Mutating a minibinder against the mRNA interferase RelE/StbE

The target is the mRNA interferase RelE/StbE from a Methanofollis species.

Target sequence: MIWRIVITPGAERDFTRFQLHEKQRIKNRLYQLAEEPHPRRHLKKLKGHQDSPLYSLRVGRFRILLALEDDTLVIIVIEIGDRRNIYKSY

Starting binder sequence: MIAEKNGYLINVENGRIGEPPDATDEETNEFLSKYYSFVAKYFPDKKISELTDEEMKKAAEEFLKQ

This is the structural model for those sequences.
Amino acid sequence: MIWRIVITPGAERDFTRFQLHEKQRIKNRLYQLAEEPHPRRHLKKLKGHQDSPLYSLRVGRFRILLALEDDTLVIIVIEIGDRRNIYKSY
Amino acid sequence: MIAEKNGYLINVENGRIGEPPDATDEETNEFLSKYYSFVAKYFPDKKISELTDEEMKKAAEEFLKQ
Repeated sequence: MIWRIVITPGAERDFTRFQLHEKQRIKNRLYQLAEEPHPRRHLKKLKGHQDSPLYSLRVGRFRILLALEDDTLVIIVIEIGDRRNIYKSY
Repeated sequence: MIAEKNGYLINVENGRIGEPPDATDEETNEFLSKYYSFVAKYFPDKKISELTDEEMKKAAEEFLKQ
């Protein structure tokens, strides 16, 4: 199936901060999403973006920001955030 | 640097958002919608997927002034 996953340089950097099992869980969910003919069914759309819609996908404590390109069937992973915080220590 | 707006944390160096512990998914979706709408307006000629960390930093700094 059908969609290709493209990970931006920013999202690649986000990945480097996660444990291996967390990265694998996120990647597995993204591969499942890429097998869907209509991935939007599993996503929450962000409001106010009529020309370049953005979507969010929750995977455990992580929130993944996505864009979809229908013409090329590409899911673009833009950011991977921790839903609780983006900690500085203390 | 980590800044805060309306209970949400913002890493100013890359524009990443941290959720407060008691926010619902709906509340977070509304905050993210406002944030990324602002970012899109700040860089009207670029898609958010194309923004560098430096561009996100500038947008985050401006968002915090709102």

All structures and effects on binding described here are computed predictions, not measurements.

Q: What does S33D, in the binder's first helix, do to the starting design?

A: The modelled interface deteriorates. Like serine, Asp33 hydrogen-bonds to the backbone of target Lys47, but binder Asn29 and Glu19 each lose a backbone hydrogen bond with the target. The local contacts offer no clear cause, and the starting design remains the baseline.

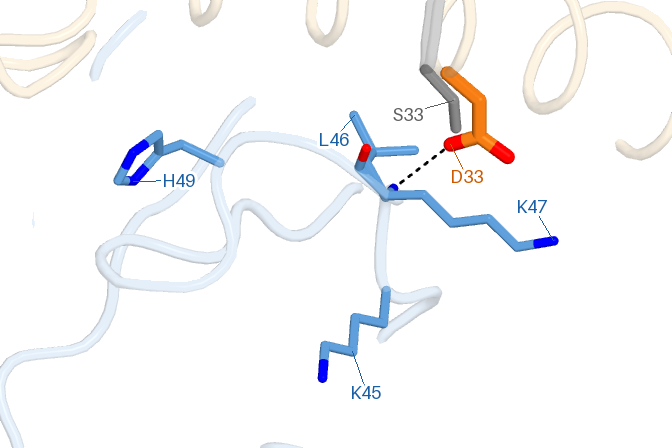
S33D beside target Leu46 and Lys47, with the old side chain gray, the new one orange and target residues blue. Only one of the repeated predictions is pictured each time, with dashes for its possible hydrogen bonds; the text follows the consensus of the predictions, so the two can differ.

Q: How does N11Q+E19K, in the binder's second and third strands, compare?

A: It is predicted to diminish binding greatly, and the binder docks differently. Glu19 formed salt bridges with target Arg58 and Arg63, whereas Lys19 rests against target Thr72. Gln11 loses asparagine's contact with target Ile86. Charge repulsion by the arginines is a likely cause, though the mutations are not separated.

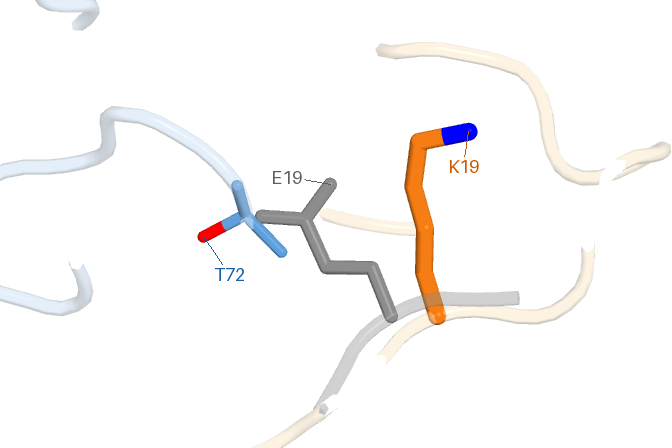
E19K near target Thr72, with the old binder overlaid on the new pose.

Q: What about E30Y, in the first helix?

A: The modelled interface is essentially unchanged. Glu30 only grazed target Lys47 and Tyr30 finds no lasting partner, suggesting a peripheral position. The baseline stays.

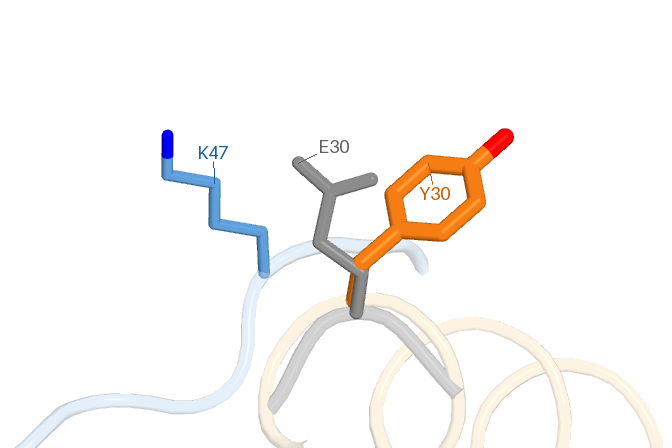
E30Y beside target Lys47.

Q: How does N11Y+A40S, in the second strand and first helix, fare?

A: The modelled interface improves, and this candidate becomes the baseline. Tyr11 gives up target Ile86 and brushes target Tyr90, while Ser40 lightly touches target His49 and Asp51. Binder Ala23 gains a backbone hydrogen bond to target Arg83 as Glu19 loses one. These small changes single out neither mutation.

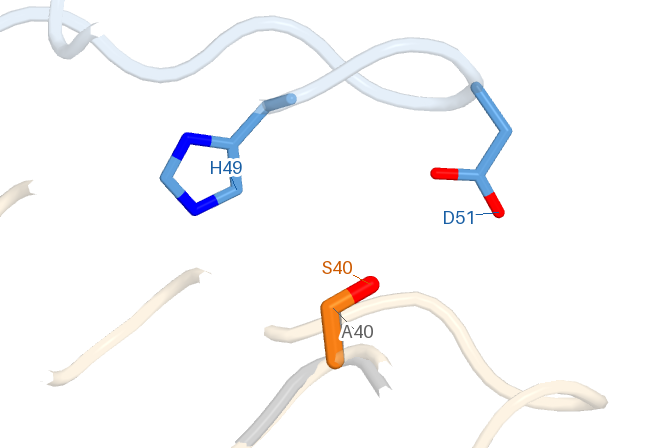
A40S near target His49 and Asp51.

Q: What follows from N14F+P20D, both in binder loops?

A: The modelled interface deteriorates sharply. Position 14 has no stable target contact before or after, and position 20 still just skims target Arg83. Binder Arg16, however, loses its salt bridge to target Glu79. The effect may be indirect, since asparagine and proline often shape turns.

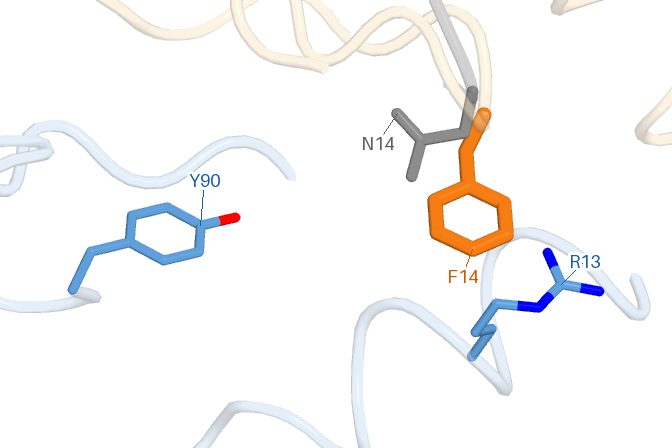
N14F with target Arg13 and Tyr90.

Q: What is the effect of R16S+I48V+S49T, in the third strand and the loop before the second helix?

A: This candidate is predicted to boost binding and becomes the baseline. Arg16 formed salt bridges with target Asp14 and Glu79; Ser16 hydrogen-bonds to the former and packs against the latter. Binder Asn14 now hydrogen-bonds to target Gly10 and Asp14, and binder Tyr11 meets target Arg17. Val48 adds target Ile78 to its contact with target Leu54, and Thr49 adds target Ile76. This comparison alone cannot divide the credit.

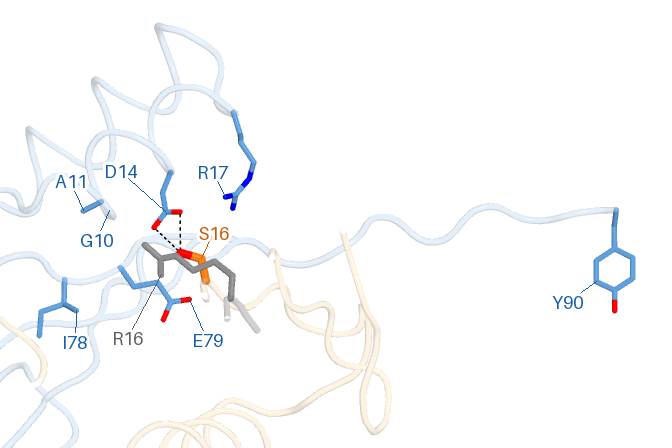
R16S among target Gly10, Asp14, Arg17 and Glu79.

Q: What happens with P20Y+N29Y, in a loop and the first helix?

A: A large deterioration of the modelled interface follows. Tyr29 trades a hydrogen bond to target Ser56 for contacts along target Lys44 to Lys47. Tyr20 loses proline's light contacts, and binder Asn14 loses both hydrogen bonds. The earlier candidate replacing Pro20 also fares badly, hinting at a structural role, but each carries another mutation.

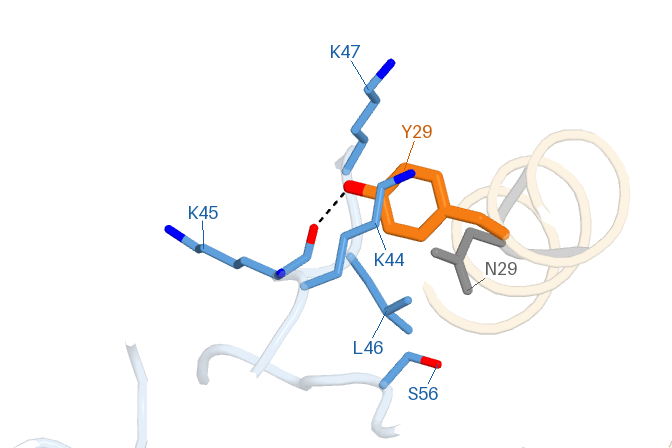
N29Y beside target Lys44 to Lys47 and Ser56.

Q: How does S16Y+E19A, both in the third strand, perform?

A: It is predicted to diminish binding severely, and the binder shifts. Tyr16 leaves target Asp14 and Glu79 for target Lys88. Ala19 loses all of glutamate's contacts, including salt bridges to target Arg58, Arg63 and Arg83. Added bulk, lost charge or both could be responsible.

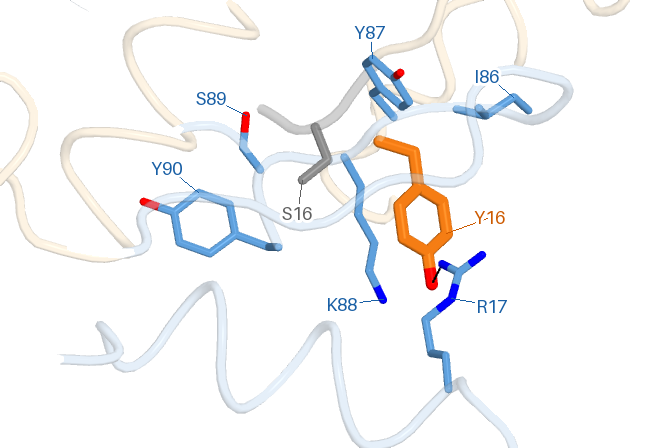
S16Y near target Tyr87, Lys88 and Tyr90, with the old binder overlaid on the new pose.

Q: What if S16R restores the original residue in that strand?

A: The modelled interface deteriorates. Arg16 regains a salt bridge to target Asp14 and a hydrogen bond to the backbone of target Gly10, but binder Asn14 loses its bonds to both, and binder Tyr11 leaves target Arg17. This reversal isolates a benefit of Ser16, which probably leaves its neighbours room to engage.

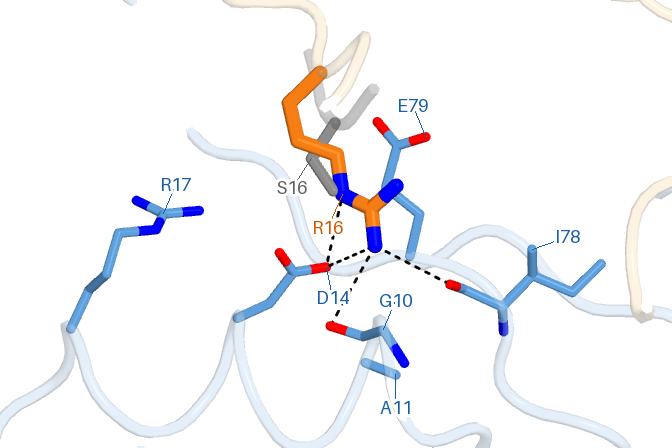
S16R among target Gly10, Asp14 and Glu79.

Q: And if T49S restores the original loop residue?

A: The modelled interface improves, making this the baseline. Ser49 packs against target Ile76 and Ile78 just as threonine did. Binder Lys47 gains contact with target Ser52, while binder Tyr36 loses a hydrogen bond to target Glu79. The smaller side chain may fit more comfortably, although the contacts do not settle this.

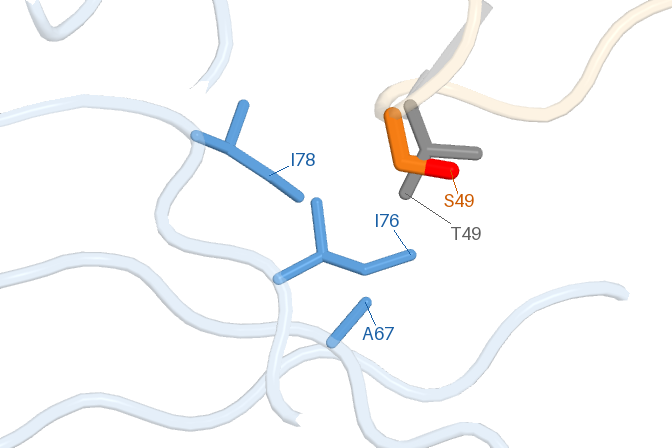
T49S near target Ala67, Ile76 and Ile78.

Q: What does E19F do in the third strand?

A: It is predicted to diminish binding substantially. Phe19 keeps the backbone hydrogen bonds to target Asp82 and Arg84 and packs against target Arg63 and Arg83, but all three salt bridges vanish. Aromatic packing apparently cannot replace a negative charge among these arginines.

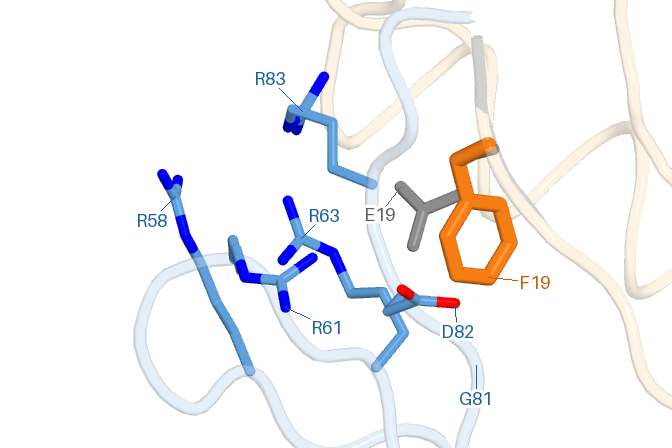
E19F among target Arg58, Arg63, Asp82 and Arg83.

Q: How does Y36M, in the first helix, turn out?

A: The modelled interface deteriorates steeply. Met36 touches the same target residues as tyrosine, Leu46, Leu54 and Leu65, and binder Glu4 loses its salt bridge to target Arg84. The contacts explain little, but a broad, rigid ring may cover these leucines better than a flexible chain.

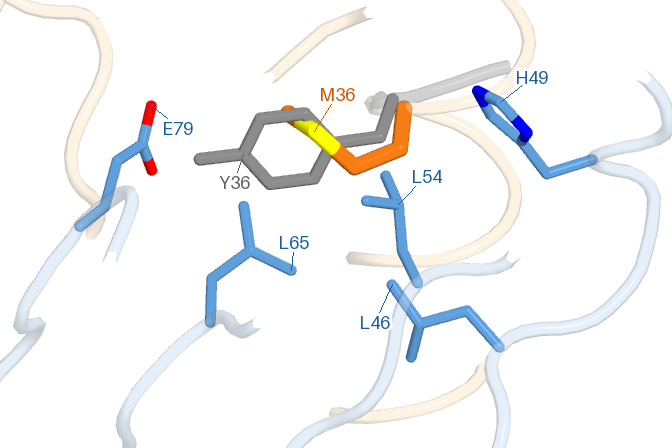
Y36M against target Leu46, Leu54 and Leu65.

Q: What comes of K47E+S49E, in the loop before the second helix?

A: The candidate is predicted to diminish binding greatly, and its placement is too uncertain to assign contacts. Binder Lys47 paired with target Glu69, which glutamate should repel. Glu49 would also put charge against target Ile76 and Ile78. Either could be to blame.

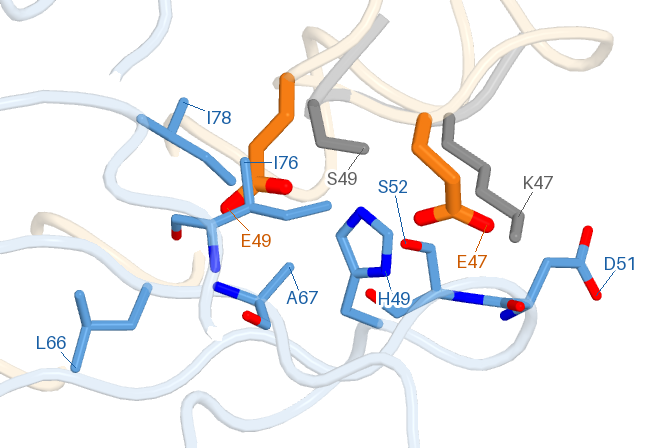
K47E+S49E overlaid on the earlier pose, near target Ser52, Ile76 and Ile78.

Q: How does L9D+K47Q, in the second strand and that same loop, compare?

A: Here the modelled interface deteriorates markedly and the binder moves. Leu9 lay against target Arg84, but Asp9 holds no contact despite its complementary charge. Gln47 only brushes target Glu69, without lysine's salt bridge. Both losses plausibly contribute.

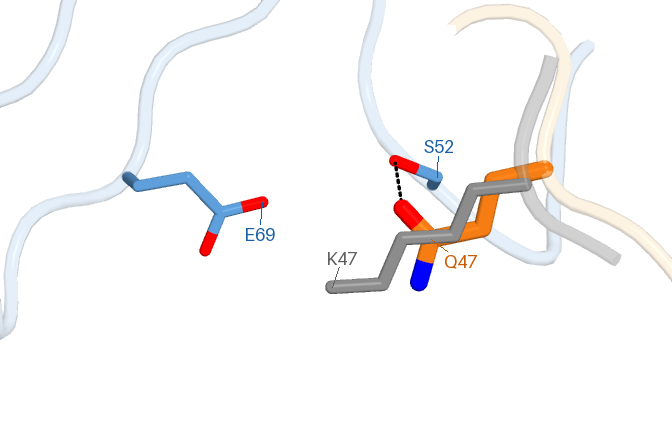
K47Q near target Ser52 and Glu69.

Q: What about T28V+S33Q, both in the first helix?

A: The pair is predicted to diminish binding. Val28, like threonine, scarcely reaches target Arg63. Gln33 keeps the hydrogen bond to the backbone of target Lys47 and adds contact with target Leu46, which binder Tyr36 loses. Together with S33D, this tentatively suggests that position 33 suits a small residue.

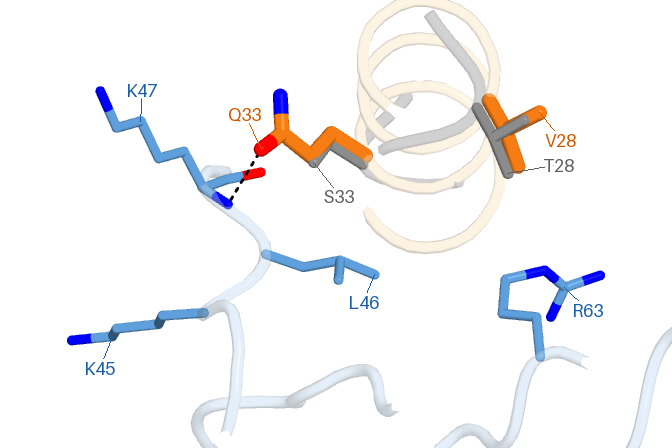
T28V+S33Q with target Leu46, Lys47 and Arg63.

Q: What does Y11S+E19R do in the second and third strands?

A: The modelled interface deteriorates drastically, and no reliable binding position emerges. Ser11 removes the ring that lay against target Arg17, and Arg19 would bring positive charge to three target arginines. Repulsion would fit the E19K candidate too, though neither isolates it.

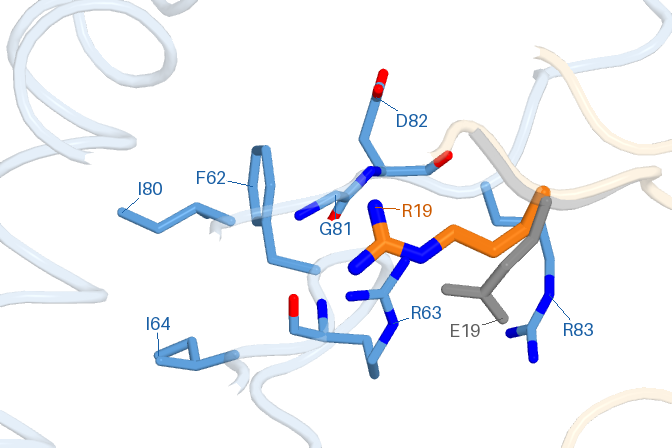
E19R overlaid on the earlier pose, near target Arg63, Asp82 and Arg83.

Q: What is the effect of E19D, which shortens this strand residue but keeps its charge?

A: It is predicted to diminish binding, though less than E19F. Asp19 retains the salt bridge to target Arg63 but loses those to target Arg58 and Arg83, along with the backbone bond to target Arg84. Reach appears to matter as well as charge.

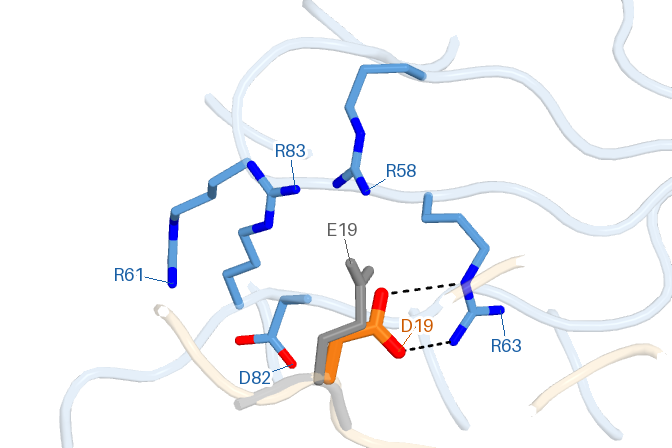
E19D among target Arg58, Arg63 and Arg83.

Q: How does A23E+S49A, in two separate loops, fare?

A: The modelled interface deteriorates heavily, leaving no trustworthy pose. Ala23 made a backbone hydrogen bond to target Arg83, and Ser49 packed against target Ile76 and Ile78. Added bulk at 23 or the missing hydroxyl at 49 might disturb these loops, but the cause is unresolved.

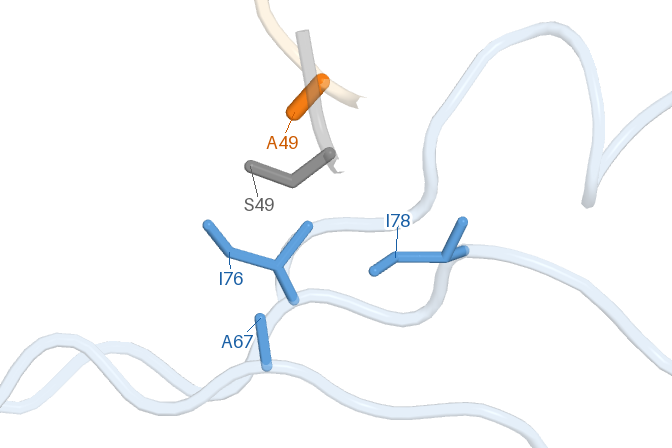
S49A overlaid on the earlier pose, near target Ala67, Ile76 and Ile78.

The best design is the baseline reached with T49S. It carries N11Y+R16S+A40S+I48V, and its modelled interface is confidently predicted and much improved over the start.

Final binder sequence: MIAEKNGYLIYVENGSIGEPPDATDEETNEFLSKYYSFVSKYFPDKKVSELTDEEMKKAAEEFLKQ

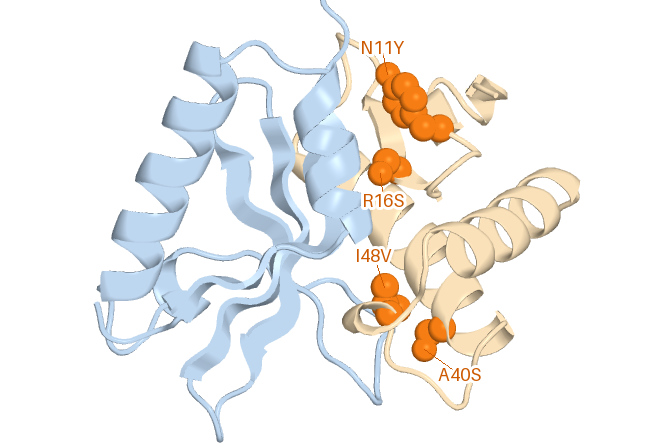
The final complex, with the target pale blue, the binder pale orange and side chains that differ from the start as orange spheres.

For this target, the predictions favor glutamate at binder position 19, long enough to reach target Arg58, Arg63 and Arg83, with binder Asp25 sharing that basic patch. They favor aromatic Tyr36 over target Leu46, Leu54 and Leu65, with nonpolar Leu32 alongside. Serine is preferred at binder 16, beside target Asp14 and Glu79, and at binder 49, against target Ile76 and Ile78. With less direct evidence, they support a small binder residue at 33, Lys47 facing target Glu69, Leu9 against target Arg84, and keeping Pro20.

The predictions argue against removing, reversing or shortening the acidic side chain at binder 19, replacing the ring at 36 with methionine, or putting bulky residues at 16, even one that offers a salt bridge.